User: How does a binder grip a site where acidic side chains, greasy ones and stretches of loop backbone lie side by side? The target is the cell wall synthesis protein Wag31 from Mycobacteriales, possibly a single domain of it, and the binder is a nanobody.

Target sequence: MGLSADDVRAVTFSKPPFGARGYREDDVDDFLDRVEATLRGADRLTAAEVREITFRRPRFGHRGYDEREVDAFLDLVEKTLTR

Starting nanobody: EVQLVESGGGLVQAGGSLRLFCAASGFTSSDAIMAWLRQAPGKRREWVATILFSGSALYADSVKDRFTISRDNAKNTVSLQMNSLKPEDTAIYFCARLEEITLGGNLDVVDYWGQGTQVTVSS

Predicted structure:
Amino acid sequence: MGLSADDVRAVTFSKPPFGARGYREDDVDDFLDRVEATLRGADRLTAAEVREITFRRPRFGHRGYDEREVDAFLDLVEKTLTR
Amino acid sequence: EVQLVESGGGLVQAGGSLRLFCAASGFTSSDAIMAWLRQAPGKRREWVATILFSGSALYADSVKDRFTISRDNAKNTVSLQMNSLKPEDTAIYFCARLEEITLGGNLDVVDYWGQGTQVTVSS
């Protein structure tokens, strides 16, 4: 059993550890919108695209999302789409 | 009114098994993100396991392969099967409803807590 679109919609990410920068929030959010759409049948992301995605660093003044949390969630997405 | 009532706690020898139950009322548990957390004496509460909308499960590293979270939609209950118990598993175990799925120890996402059930693992 894999992730549902509702799971993707409900996920949240912490800020990275103090002094670190993470992934740009906008890039992660936009990609997860595509993941949600794919799980609802409205888009066609593949497991390979999830494995290969990269995100920019946060804008000035923003810390972004914790890289480890995002990477862990994307591993679950990749496994879900490998079917 | 939302209520979460835990049961099944008790005293068990190391290596043993125990099954905890959480009876949910006031909402449908399959429409929510449900979790188990625990608090050992003198320590902060820590996340144990979460069952997602899809029925997929997430586990803390310390309990992986030993604990299983599951849901019985007909009974509106969530359970935690705990195998190969160790003294460090001794804690008060709490059922919780989460507002969002977190992959870390951030407990700010907990919407509702149960009262807790004591699990004591003797060596």

Advisor: Polar groups that lose water need new hydrogen-bond partners, while nonpolar ones need a matching shape. Here the target offers loop residues M1 to S4, V11 and T12, alongside helical residues including D6, D7, R9, A10, E69, A72, F73 and L76. All structures and binding effects discussed here are computed, not measured in a laboratory. Numbering runs sequentially along each chain, with no antibody scheme.

User: The first round swaps binder L52, which rests against target D7 from CDR2. Is binding better after L52K, or not?

Advisor: Not. It's predicted to be far worse than with the starting design, and the variant has no reliable placement on the target. Lysine beside an aspartate looks attractive, but this position may be too enclosed to repay the cost of stripping water from a charge.

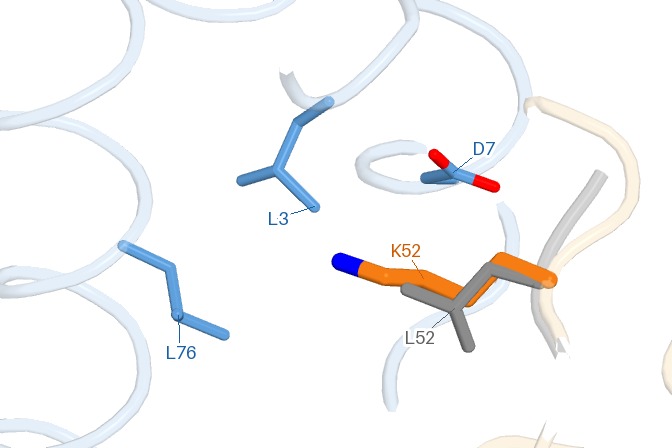
L52K laid onto the earlier design's pose near target L3, D7 and L76, with the old side chain gray, the new one orange and target residues blue. Only one of the repeated predictions is pictured each time, with dashes for its possible hydrogen bonds; the text follows the consensus of the predictions, so the two can differ.

User: Binder G55, also in CDR2, has no lasting contact with the target. Does G55N make the nanobody stickier?

Advisor: No, it's predicted to be about equally sticky, so the start remains the running best. Asparagine finds no steady partner either. The loop apparently has room for a side chain here but gains nothing from this one.

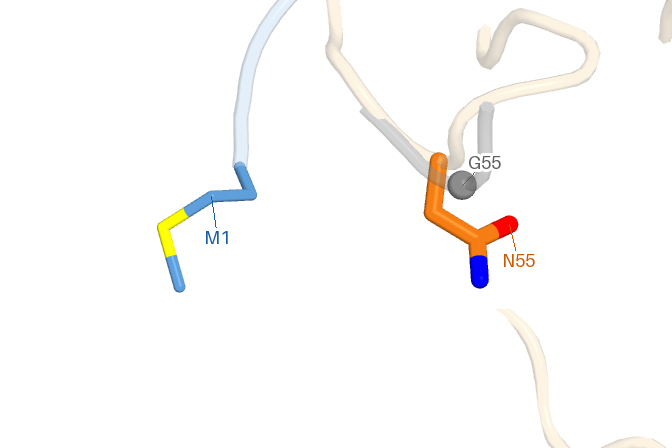
G55N, shown with target M1.

User: Binder S54 in CDR2 touches target L3, hydrogen-bonds to the backbone of G2, and bonds to D7 through both its side chain and its backbone. Does S54Y make a better binder?

Advisor: No, a far worse one in the prediction, with no trustworthy bound arrangement. Tyrosine also has a hydroxyl, but at the far end of a large ring, so it probably cannot reproduce serine's close hydrogen bonds and crowds the site instead.

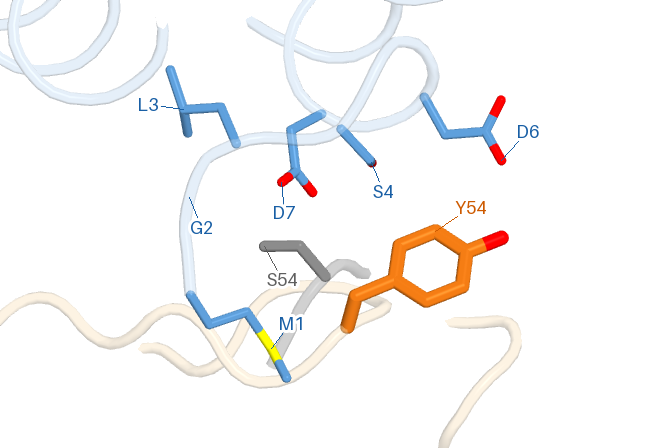
S54Y laid onto the earlier design's pose, with target M1, G2, L3, S4, D6 and D7.

User: In CDR3, binder I101 lies against target D7, A10 and V11, and its backbone hydrogen-bonds with the backbones of A10 and T12. I wonder how I101L affects recognition.

Advisor: Predicted recognition suffers, and the binding geometry becomes uncertain. Leucine has the same size and similar greasiness, which suggests that shape matters. Isoleucine branches nearer the backbone, and that may suit both the packing and an extended, hydrogen-bonded chain.

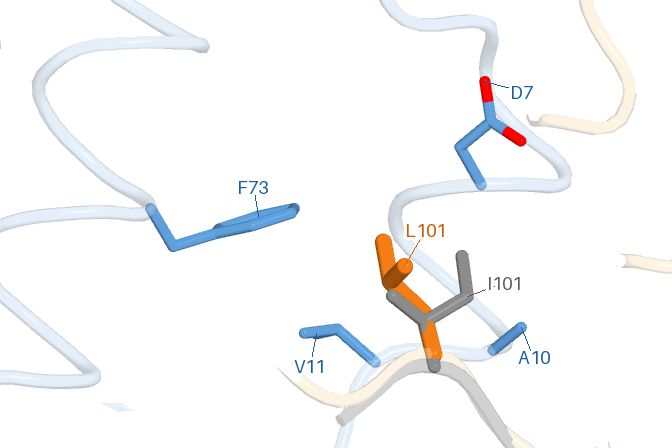
I101L among target D7, A10, V11 and F73.

User: Binder I33 in CDR1 only grazes target A10. Does I33T leave binding unchanged?

Advisor: No, predicted binding drops sharply, and no dependable complex emerges. That faint contact doesn't explain so large a loss. Isoleucine might support the nanobody's own binding loops in a way that the smaller, more polar threonine cannot.

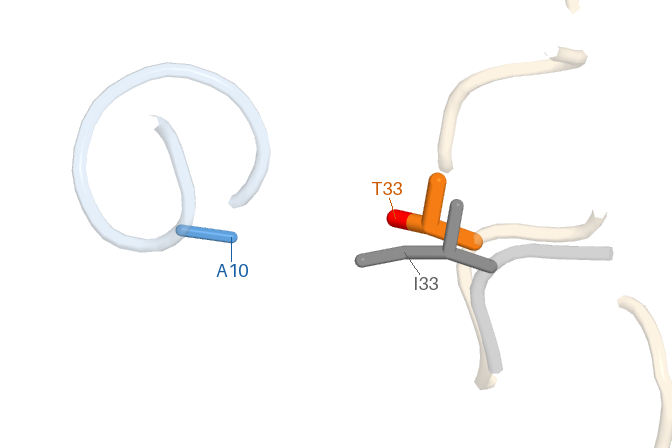
I33T beside target A10.

User: Back at binder G55, which holds on to nothing in the target, is binding better after G55P, or not?

Advisor: Not. It's computed to be worse, with no clear docking position. Since asparagine is tolerated, losing glycine is unlikely to be the whole problem. Proline restricts the backbone and removes its amide hydrogen, which could distort the turn next to binder S54.

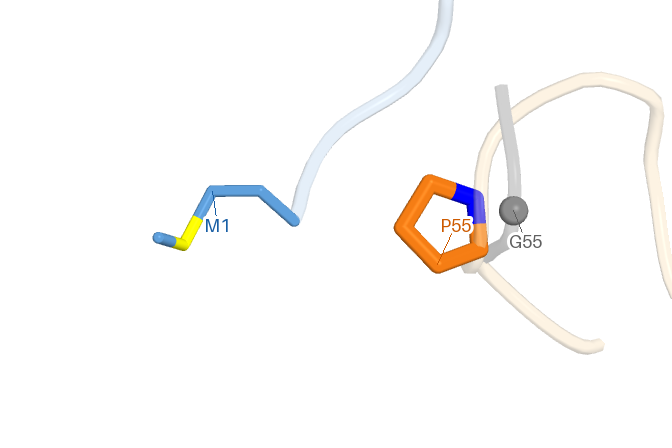
G55P, shown with target M1.

User: Binder F53 in CDR2 leans on target D6 and D7, and its backbone hydrogen-bonds to D7. Does F53P make the nanobody stickier?

Advisor: No, it's predicted to be much less sticky, and its contacts cannot be assigned with confidence. Proline cannot donate that backbone hydrogen bond, lacks the broad aromatic surface and may bend the loop. This swap doesn't separate those possible costs.

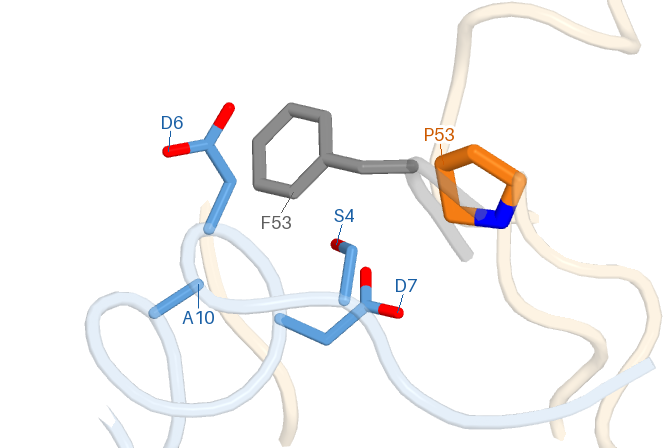
F53P with target S4, D6, D7 and A10.

User: Does L52R, replacing the binder leucine that sits against target D7, make a better binder?

Advisor: No, the modelled binder is far worse and has no convincing placement. Arginine fares like lysine, strengthening the inference that a long, charged side chain fits poorly here despite the nearby acid.

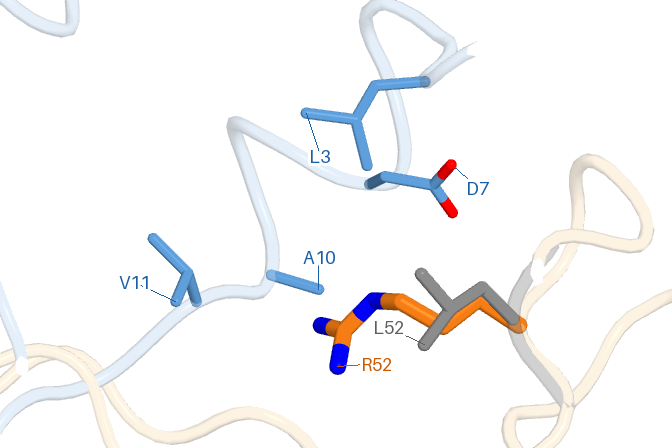
L52R laid onto the earlier design's pose, with target L3, D7, A10 and V11.

User: Binder E100 in CDR3 contacts target T12. What does E100K do to recognition?

Advisor: Predicted recognition improves greatly, and this variant becomes the running best. K100 keeps the contact with T12 and also reaches target A10. Its hydrocarbon stem may provide extra packing, while reversing the charge may suit a site bearing several acids. No salt bridge is seen, so the electrostatic explanation is tentative.

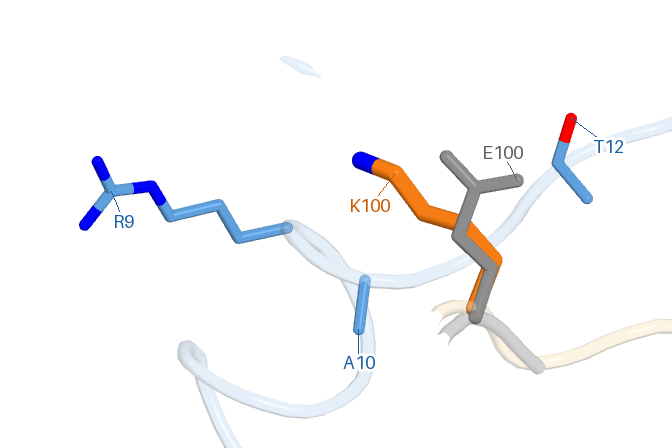
E100K near target R9, A10 and T12.

User: With K100 carried forward, consider binder A57 in CDR2, which has no consistent target contact. Does A57T leave binding unchanged?

Advisor: Yes, it's essentially unchanged in the prediction. T57 doesn't engage the target either. Neighbouring S56 gains a hydrogen bond to the backbone of target M1, but that brings no evident advantage, and the swap isn't kept.

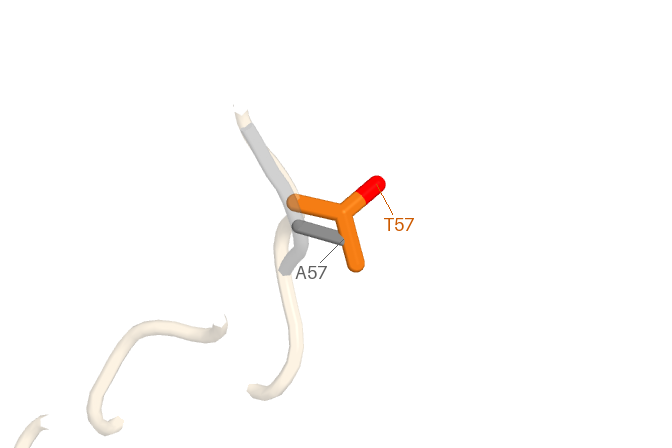
A57T, with no target residue close enough to be drawn.

User: In the E100K design, binder S54 still hydrogen-bonds to target G2 and D7. Is binding better after S54Y on this background, or not?

Advisor: Not. It's again predicted to be far worse, without a credible bound structure. The gain in CDR3 evidently cannot make up for replacing this small polar residue with a bulky one.

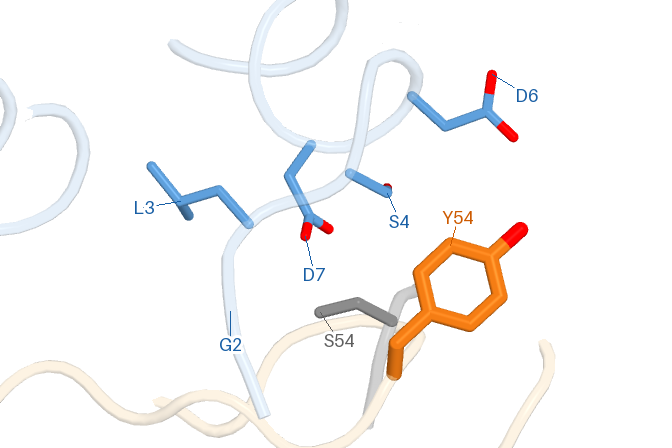
S54Y with target G2, L3, S4, D6 and D7.

User: Binder T102 in CDR3 just brushes target T12 and E69. Does T102S make the nanobody stickier?

Advisor: Yes, it's predicted to be stickier, and T102S joins E100K in the running best. S102 only skims T12, while over in CDR2, S54 gains contact with target S4. Removing a methyl group may let the binder settle differently, though the local contacts don't explain the gain.

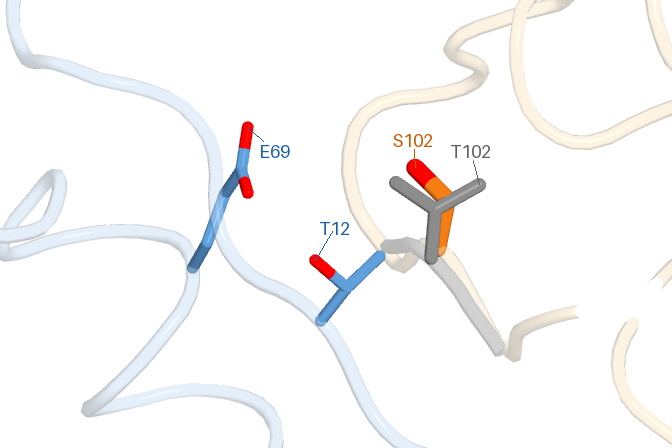
T102S near target T12 and E69.

User: Binder S56 in CDR2 hydrogen-bonds to the backbone of target G2. Does S56V make a better binder?

Advisor: Yes, in the prediction it does, so the running best now carries S56V/E100K/T102S. Valine gives up the hydrogen bond and nestles against target M1, G2 and L3, while binder F53 loses a contact with target A10. Covering this largely nonpolar stretch is probably worth more than a hydrogen bond that water could also supply.

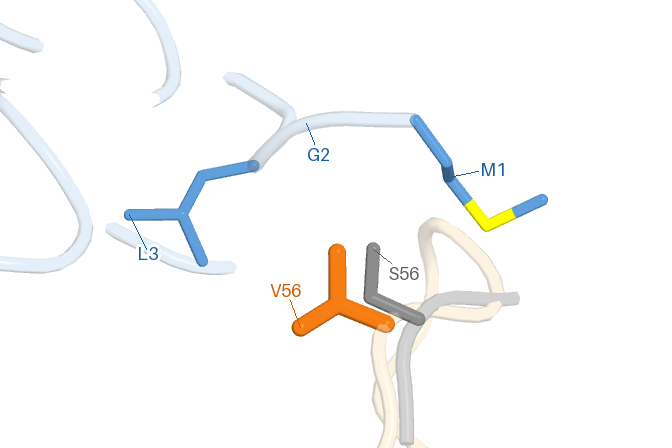
S56V with target M1, G2 and L3.

User: Binder I101 still meets target D7, A10 and V11 and pairs with the target's backbone. I wonder what I101E means for recognition.

Advisor: Modelled recognition suffers badly. Glutamate retains the backbone bonds to A10 and T12 and touches V11 and F73, but no longer packs against D7 or A10. Binder S54 also loses its contact with target S4. The likely cost is placing a negative charge among nonpolar groups and close to D7, which intact backbone pairing cannot offset.

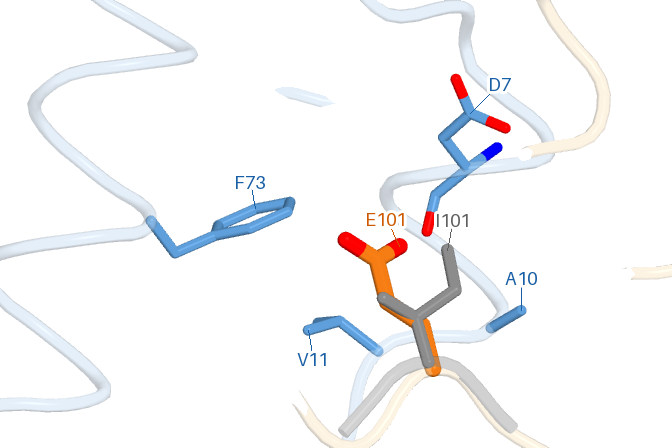
I101E among target D7, A10, V11 and F73.

User: In the running best, binder L103 in CDR3 rests on target E69 and F73. Does L103F leave binding unchanged?

Advisor: No, predicted binding goes down. The ring keeps those partners and adds target A72 and L76, but binder L58 loses its own contact with L76. The larger side chain may nudge the rest of the interface out of position, so touching more of the target needn't mean fitting it better.

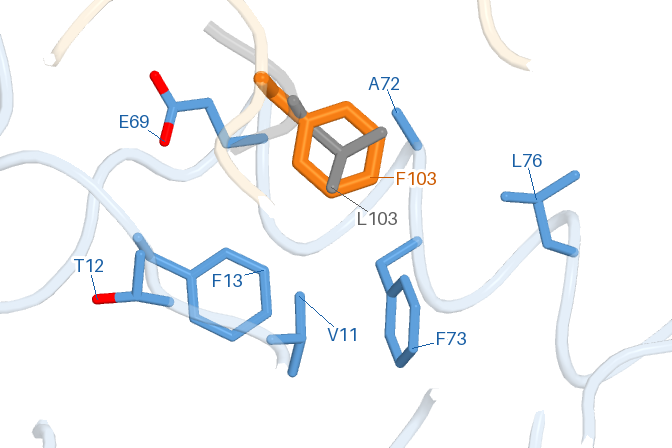
L103F with target residues including E69, A72, F73 and L76.

User: Binder L52 still lies against target D7. Is binding better after L52I, or not?

Advisor: Not better; it's predicted to be about the same, and leucine stays. I52 keeps the D7 contact, binder L103 picks up target A72, and binder S54 loses target S4. Taken with the lysine and arginine swaps, this suggests that the position needs a compact nonpolar side chain, with some freedom in its branching.

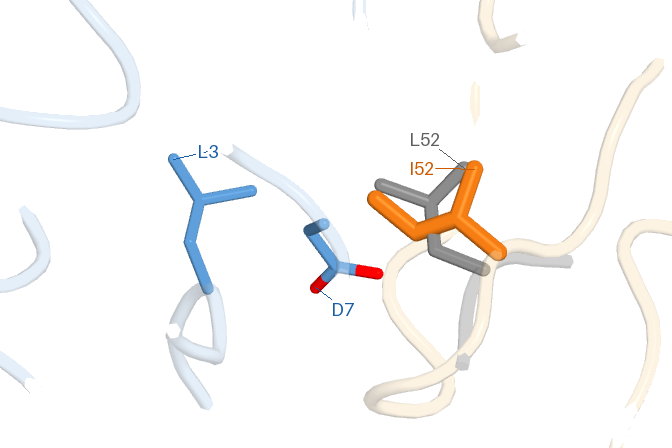
L52I beside target L3 and D7.

User: Which design comes out best overall?

Advisor: The one carrying S56V/E100K/T102S. It is predicted to bind far better than the start, and its interface is modelled with confidence.

Final sequence: EVQLVESGGGLVQAGGSLRLFCAASGFTSSDAIMAWLRQAPGKRREWVATILFSGVALYADSVKDRFTISRDNAKNTVSLQMNSLKPEDTAIYFCARLEKISLGGNLDVVDYWGQGTQVTVSS

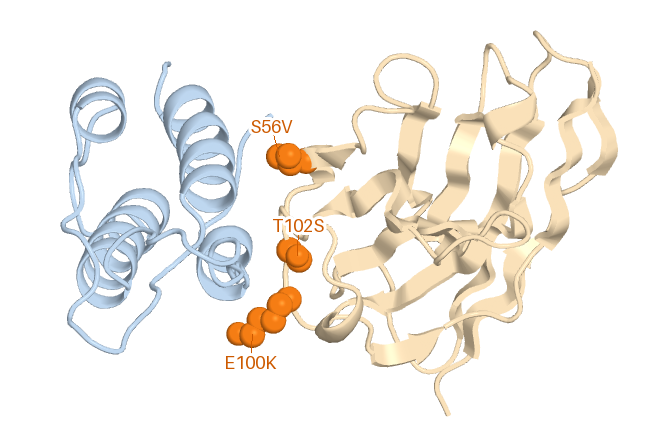
The whole final complex, with the target pale blue, the binder pale orange and the side chains changed by S56V/E100K/T102S as orange spheres.

User: So what does this target want from a binder?

Advisor: The predictions favor a CDR2 that closes around target D7, with leucine or isoleucine at 52, F53 supplying packing and a backbone hydrogen bond, and a small hydrogen-bonding serine at 54. Nonpolar V56 covers the target's first residues, and L58 meets target L76.

In CDR3, they favor lysine over glutamate at 100 and isoleucine at 101, where side-chain packing accompanies backbone pairing with target A10 and T12. Serine is preferred to threonine at 102, and leucine to phenylalanine at 103, against target E69 and F73.

They argue against long positive side chains at binder position 52, proline at 53 or 55, a bulky ring at 54, and glutamate or even leucine at 101. They also favor keeping I33 over threonine, despite how little it touches the target. G55N and A57T are tolerated but bring no expected gain in binding.